Nanobody mutations at the surface of an RRM domain

A tryptophan projects from a loop of the target, an RRM domain-containing protein from Protostomia, into the face of a 125-residue nanobody. All structures and binding effects described here are model predictions, and none is an experimental finding.

Target sequence: MVSSLEENILESTVIRARGLPWQCTDQDVAKFFRGLDIEKGGVALCLSSQGRRNGEALVRFSTVEHRELALRRHKHHIEQRYIEVYKASGRDFLNVAGGK

Starting binder: QVQLVESGGGLVQTGGSLRLSCAASGRTSSIIESGWFRQAPGKEREFVSSISRGGRWTFYANSVKGRFTISRDNAKNTVYLQMNSLKAEDTAVYYCAAETIDSSRRPGEDLPEYWGQGTQVTVSS

Modelled complex:
């Protein structure tokens, strides 16, 4: 069971990215966050209720500092689309990653 | 809103080629990604290929890499799928699809949001 302190740390290391290309890979996501340390297995590509990619990914960083830096990339661009970056929970990450 | 119309489907021999076209109309300037899915009888619709608005990003399903090429003509608001070295397993209804900037901002929504009517491709021996 995860302790309250460990839950707070997990809650502080995850973001949700929106606006990604349909078939964006883990590599493509990592390129957008170049220079920030993503945990091994730390990219979870999201699916809609219909099982298709919905242009979102959950990303878990190794540190709180790198998660905070990732939030500052909100509305940076890939070509003519901009990527929105929001805080997300560790539970959201585990739910999406665990649905493999 | 966006409307998508496919054309170019038909019957072709194994090893042959076809080019599919997808003409977009309406708010075409809002489109940020366009592409192709296909659905064979009794199977789920599957991704085939997509291209970004600027053309810089292209994606292909593993089953079609090296055989299919996606491209776009900005002046005609049209996306093409060149299908070479066709195989029997390529037989399916091919659907054009598109995502707009507005739909990409809605969390958890099913994407792509816009679909054409589909065009049949049949590959015979």
């Amino acid at each position: 069971m995860v302790s309250s302190l460990e839950e707070n740390i997990l809650e502080s290391t995850v973001i949700r990215a929106r606006g990604l290309p349909w078939q964006c890979t883990d590599q493509d996501v990592a390129k957008f966050f170049r220079g920030l340390d993503i945990e091994k297995g730390g990219v979870a590509l999201c699916l809609s209720s219909q099982g298709r990619r919905n242009g979102e990914a959950l990303v878990r960083f190794s540190t709180v500092e790198h998660r905070e830096l990732a939030l500052r990339r909100h509305k940076h661009h890939i070509e003519q689309r901009y990527i929105e970056v929001y805080k997300a929970s560790g539970r959201d990450f585990l739910n999406v990653a665990g649905g493999k | 809103q966006v409307q998508l119309v496919e054309s170019g489907g038909g019957l072709v021999q194994t090893g042959g080629s076809l080019r599919l076209s997808c003409a977009a109309s309406g708010r075409t300037s809002s489109i940020i990604e366009s592409g192709w899915f296909r659905q064979a009888p009794g199977k789920e619709r599957e991704f085939v290929s997509s291209i970004s608005r600027g053309g810089r990003w292209t994606f292909y399903a593993n089953s079609v890499k090296g055989r299919f090429t996606i491209s776009r003509d900005n002046a005609k608001n049209t996306v093409y799928l060149q299908m070479n070295s066709l195989k029997a397993e390529d037989t399916a209804v091919y659907y054009c699809a598109a995502e707009t900037i507005d739909s990409s901002r809605r969390p958890g929504e099913d994407l792509p949001e816009y679909w054409g009517q589909g065009t049949q491709v049949t590959v015979s021996s």

Numbering is sequential along each chain and follows no antibody scheme. Initially, target W22 is surrounded by binder E33, F37, F47, S50, A97, E99 and P112. CDR2 lies against target E79 and Q80, while CDR3 reaches target Y82, R18 and the loop from S48 to N54. Each step mutates the parent, the best design so far.

Once step 1 makes E33→G, E99→N and L111→E, the binder is predicted to grip more loosely than the parent. Binder E33 in CDR1 and E99 in CDR3 both hydrogen-bond to target W22 and form salt bridges with target R81, while L111 in CDR3 rests on target N54. The variant has no reliable pose, but losing the acids around R81 is a plausible cause.

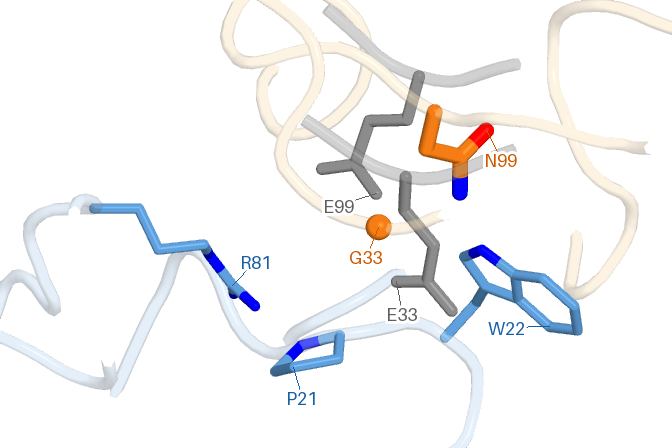
E33→G and E99→N are shown near target P21, W22 and R81, with old side chains gray, new ones orange and target residues blue. Dashes in these pictures mark polar contacts in a single prediction; a bond that most other predictions lack is treated as absent in the text.

With R105→Q and L111→Y in place in step 2, the binder is expected to bind worse. In the parent's CDR3, R105 hydrogen-bonds to target Y82 and pairs with target E84. Glutamine cannot keep that charge pair, and tyrosine may be too bulky beside target N54, although the new contacts are uncertain.

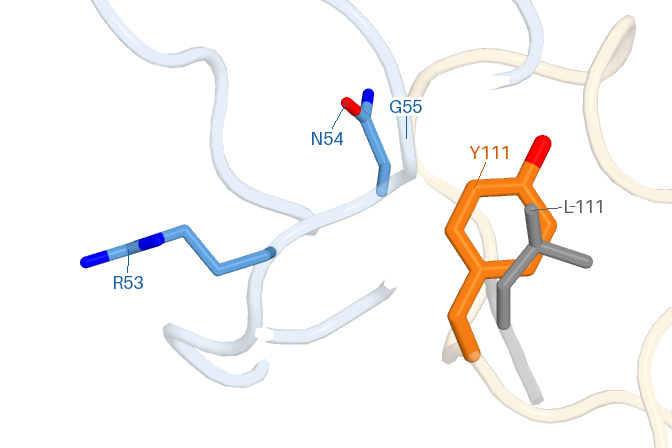
L111→Y is shown beside target R53, N54 and G55.

Step 3 brings S50→F and G55→K into CDR2, and predicted binding worsens. Binder S50 sits against target W22, whereas binder G55 only grazes target E79. The variant cannot be placed reliably. A phenyl ring may crowd the tryptophan, but a cost from the lysine cannot be excluded.

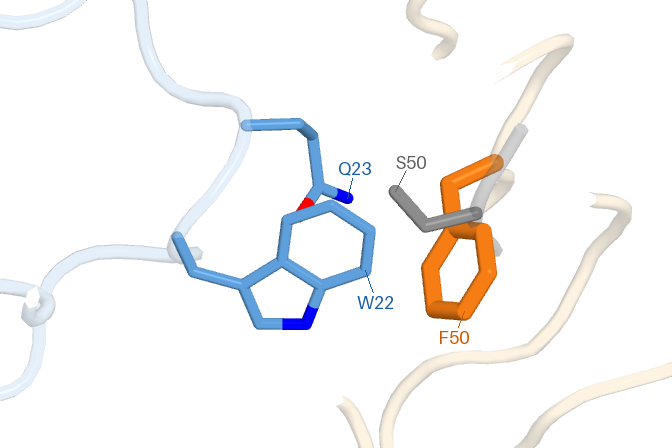
S50→F is shown beside target W22 and Q23.

In step 4, W57→A and L111→Y appear to leave computed affinity lower. Binder W57 in CDR2 covers target D28, I78 and E79, a surface that alanine is too small to span. No dependable pose emerges, and the tyrosine, also present in step 2, may share responsibility.

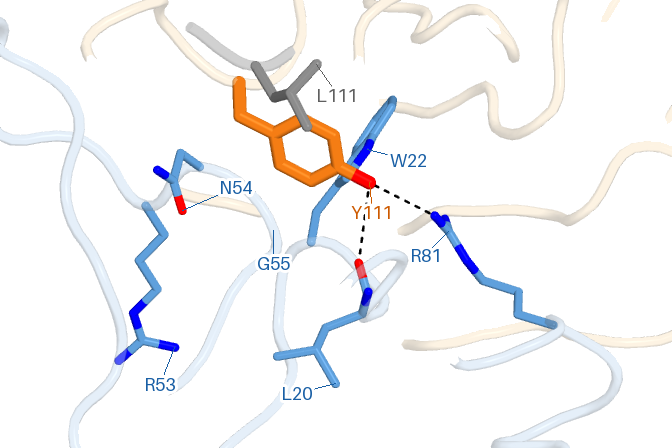
L111→Y is shown among target W22, R53, N54 and R81.

Once S50→L and L111→N are made in step 5, the modelled grip is looser than the parent's. The new geometry is unresolved. Leucine again adds bulk beside target W22, while asparagine replaces a nonpolar contact with target N54, and either could account for the loss.

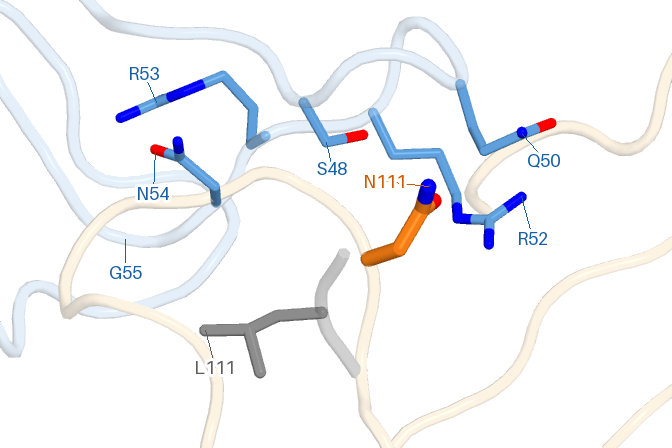
L111→N is laid onto the parent's pose near target S48, R52 and N54.

With I101→L and L111→V in step 6, the binder is predicted to bind about as well, and the parent is retained. These CDR3 positions contact target Y82 and N54, respectively. Both stay aliphatic, which may explain the tolerance, although there is no trustworthy pose to show that the contacts survive.

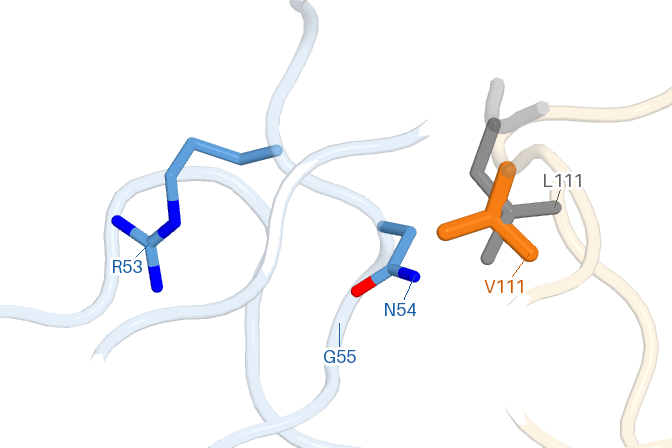
L111→V is shown beside target R53, N54 and G55.

Step 7 places E33→A and S34→D in CDR1, and computed binding worsens. Alanine cannot reproduce the hydrogen bond from binder E33 to the backbone of target W22, or its salt bridge with target R81. Binder S34 only skims W22, so an acid there may be poorly placed to compensate. The variant's pose remains uncertain.

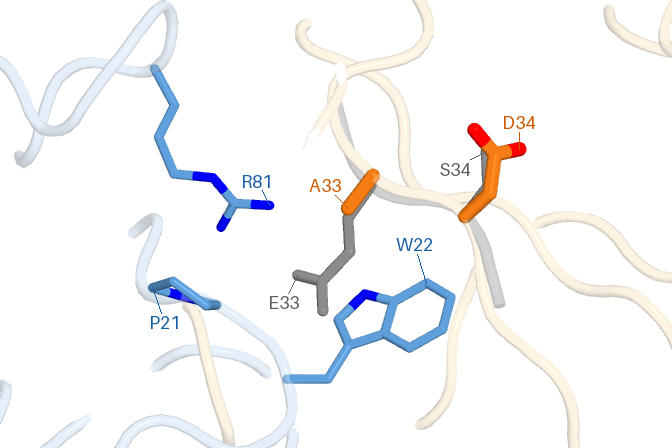
E33→A and S34→D are laid onto the parent's pose near target P21, W22 and R81.

In step 8, G54→T and P107→A seem to leave predicted affinity about where it was. In CDR2, threonine turns a marginal contact with target E79 into packing and a hydrogen bond, and binder W57 gains contact with target P21. In CDR3, alanine gives up most of the proline's contact with target R18. Gain and loss may cancel, and the starting design remains the parent.

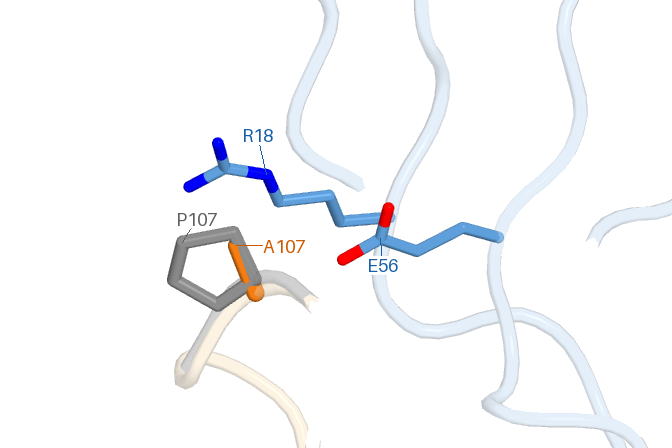
P107→A is shown beside target R18 and E56.

Once step 9 makes I32→V and R56→T, the binder is expected to grip more tightly than the parent. Binder V32 in CDR1 still rests on target R81. Binder T56 in CDR2 keeps the backbone hydrogen bond to target E79 and adds a bond from its hydroxyl, suggesting that a short donor suits this acid. Elsewhere, binder L111 gains contact with target W22, while binder E99 loses its hydrogen bond to it. Both mutations are carried forward, their separate effects unknown.

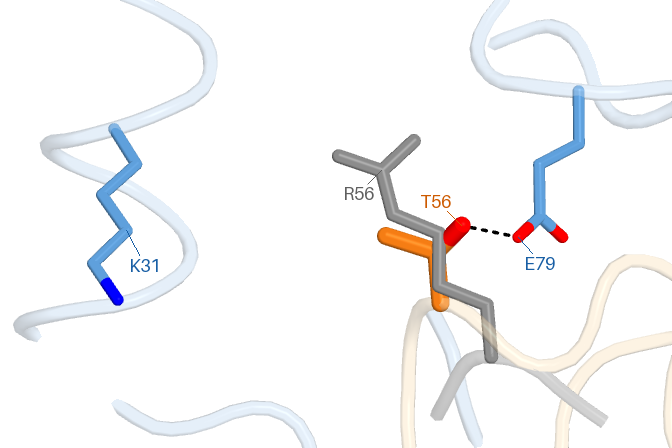
R56→T is shown beside target K31 and E79.

With S52→L and E99→D in step 10, modelled binding is about the same, and the parent stays. In CDR2, leucine trades the serine's hydrogen bond to target E79 for packing against target P21 and E79. Binder D99 keeps contact with target W22, adding a hydrogen bond to it and a salt bridge with target R81. These added contacts bring no net gain.

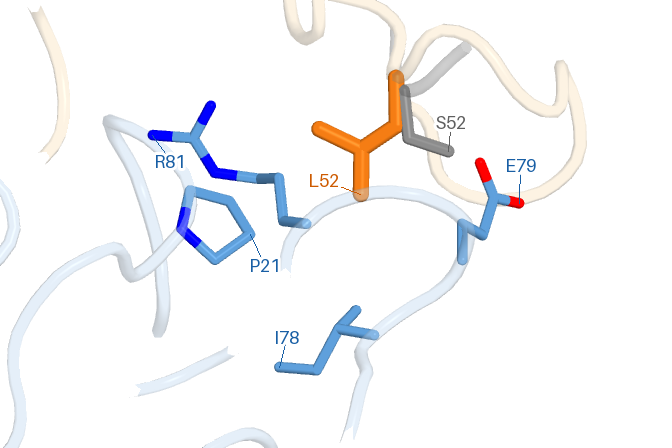
S52→L is shown among target P21, I78, E79 and R81.

Step 11 combines G35→Y, R105→K and G108→S, and predicted binding worsens sharply. All three make only glancing contacts in the parent: G35 in CDR1 with target W22, R105 with target R18, and G108 in CDR3 around target N54 and E56. The variant has no reliable pose. The glycines may provide clearance or backbone shapes that larger residues cannot.

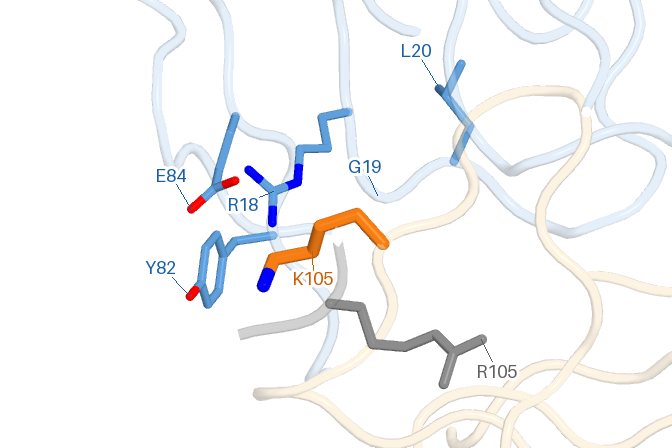
R105→K is laid onto the parent's pose near target R18, Y82 and E84.

In step 12, S52→L alone appears to leave computed affinity higher, and it is carried forward. Leucine again lies against target P21 and E79, and covering the nonpolar proline ring plausibly outweighs the lost serine hydrogen bond. Binder W57 gains a backbone hydrogen bond to target E79, while binder T56 loses its packing there. Comparison with step 10 suggests that E99→D offset this benefit, for reasons its contacts do not reveal.

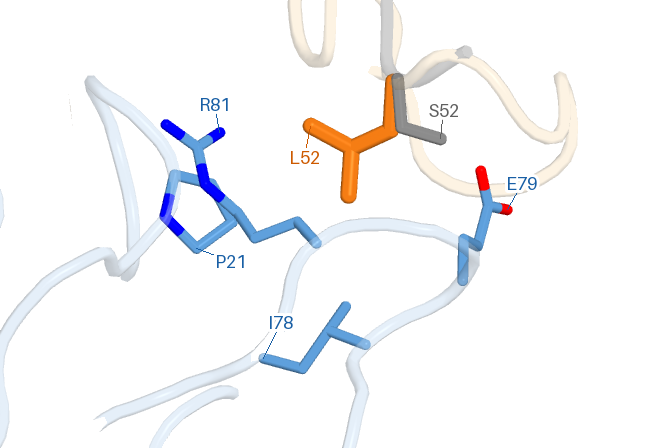
S52→L is shown among target P21, I78, E79 and R81.

Once G35→W, L52→Q and W57→K are made in step 13, the predicted grip is far looser than the parent's. Polar side chains replace the binder's hydrophobic cover over target P21 and I78, and a large ring replaces the glycine beside target W22. Lost packing and crowding are both plausible, but the pose is unresolved and the causes cannot be separated.

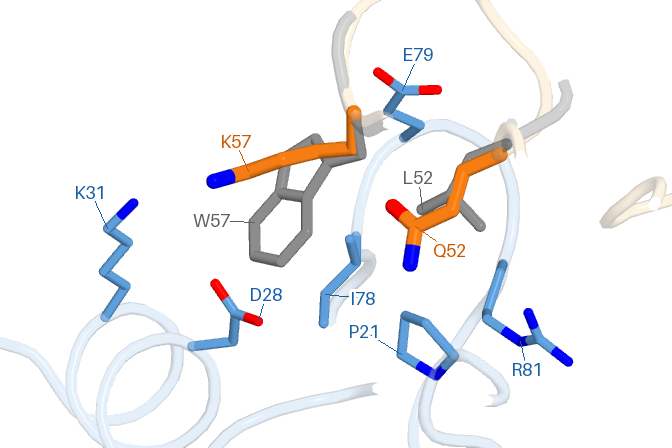
W57→K and L52→Q are laid onto the parent's pose near target P21, D28, I78 and E79.

With W57→Y and E99→D in step 14, the binder is expected to bind worse. Binder Y57 keeps the contacts with target I78 and E79, including the backbone hydrogen bond, but its smaller ring no longer reaches target D28. Binder D99 again bonds to target W22 and R81, yet it seemed unfavorable earlier, so either mutation may contribute.

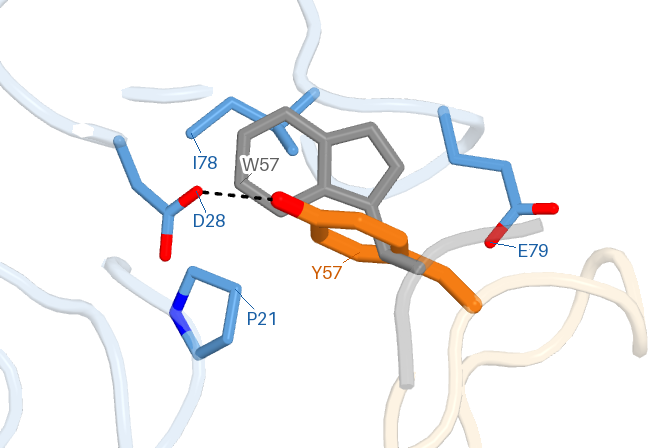
W57→Y is shown among target P21, D28, I78 and E79.

Step 15 makes only F59→L, in CDR2, and modelled binding worsens. Phenylalanine spans target P21 and Q23, the residues flanking W22, whereas leucine reaches only Q23. Binder R105 also loses a backbone hydrogen bond to target R18. A broad aromatic face seems better suited to this stretch of the tryptophan's loop.

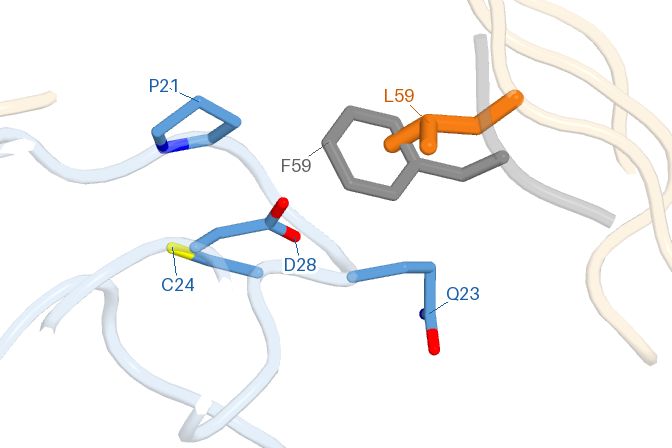
F59→L is shown beside target P21, Q23, C24 and D28.

In step 16, P107→N and E109→N in CDR3 seem to leave predicted affinity higher, and both are kept. Binder N107 only brushes target R18, where proline had rested. Binder N109 settles against target S48, whereas the glutamate hardly reached target N54. Binder E33 loses a hydrogen bond to target W22, and binder D110 loses contact with target Q50, so the contacts do not readily explain the gain.

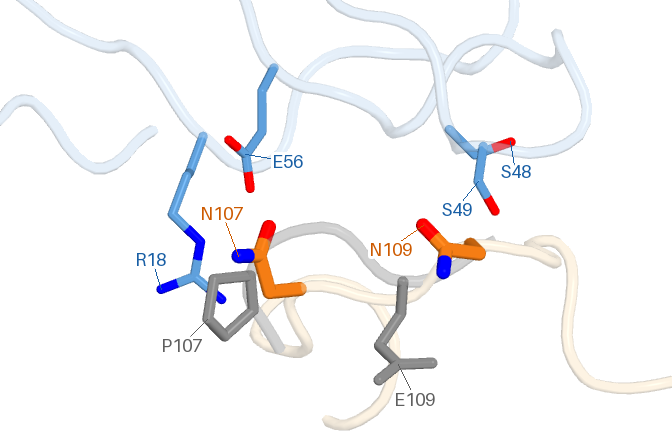
E109→N and P107→N are shown near target R18, S48, S49 and E56.

Once step 17 makes F59→Y, I101→Y and S104→P, the computed grip is tighter than the parent's. Binder Y59 keeps the ring on target P21 and Q23, extends to C24 and D28, and hydrogen-bonds to D28, as its added hydroxyl allows. Binder Y101 retains contact with target Y82. P104 loses the serine's faint contacts but may stiffen CDR3. Binder R53 and D110 also gain hydrogen bonds to target Q80 and S48, respectively. All three mutations are carried forward, and none can be credited alone.

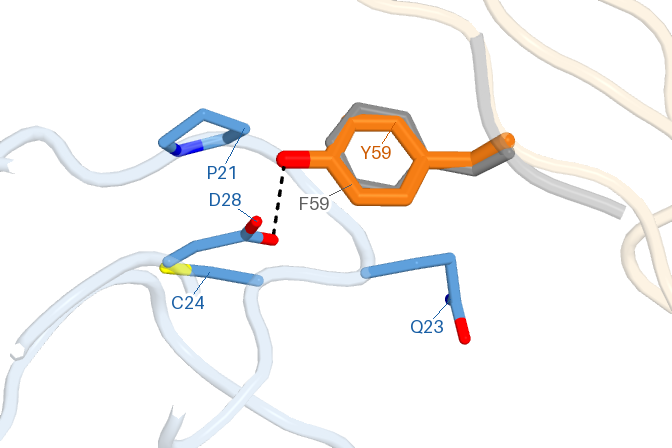
F59→Y is shown beside target P21, Q23, C24 and D28.

With G35→D and G108→Y in step 18, the binder is predicted to bind far worse, and the parent stands. Although the variant cannot be placed reliably, aspartate may bury a charge beside target W22, and tyrosine may crowd target N54 and E56. Every large loss involves replacing binder G35, though always alongside other mutations.

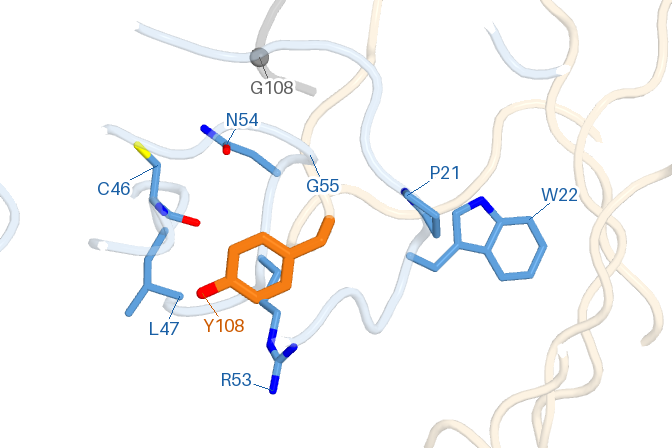
G108→Y is laid onto the parent's pose near target W22, R53, N54 and G55.

The best design is that of step 17, carrying I32→V, S52→L, R56→T, F59→Y, I101→Y, S104→P, P107→N and E109→N. It is predicted to bind far better than the starting design, with moderate confidence in its modelled interface.

Final binder: QVQLVESGGGLVQTGGSLRLSCAASGRTSSIVESGWFRQAPGKEREFVSSILRGGTWTYYANSVKGRFTISRDNAKNTVYLQMNSLKAEDTAVYYCAAETYDSPRRNGNDLPEYWGQGTQVTVSS

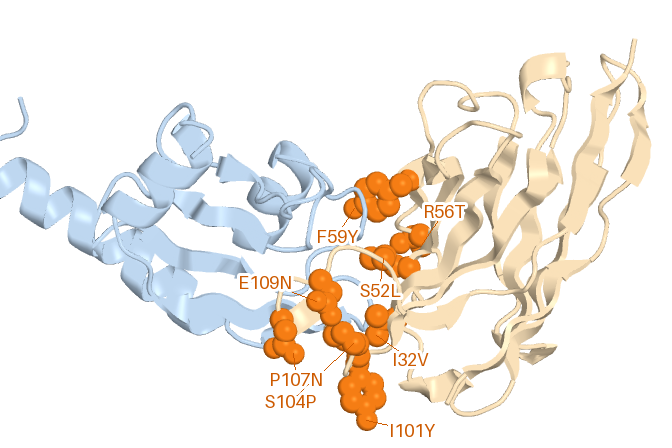
The whole final complex is shown with the target pale blue, the binder pale orange and side chains that differ from the start as orange spheres.

The predictions favor a binder that encloses target W22 with F37, F47 and P112, keeps small residues at 35 and 50, and uses glutamates at 33 and 99 to link target W22 and R81. In CDR2, they favor leucine at 52 over target P21, tryptophan at 57 across target D28 and I78, and an aromatic ring at 59, where tyrosine also bonds to D28. Target E79 is held by the backbone of binder residues 54 to 57 and the T56 hydroxyl. In CDR3, the favored design sets Y101 against target Y82, and both an acid at 110 and an aliphatic residue at 111 against target R52.

Mostly on the evidence of combined mutations, the predictions advise against bulk at binder position 50, replacing the glycines at 35 and 108, removing the acid at 33, removing or shortening the one at 99, shrinking the rings at 57 and 59, and placing tyrosine or polar residues at 111.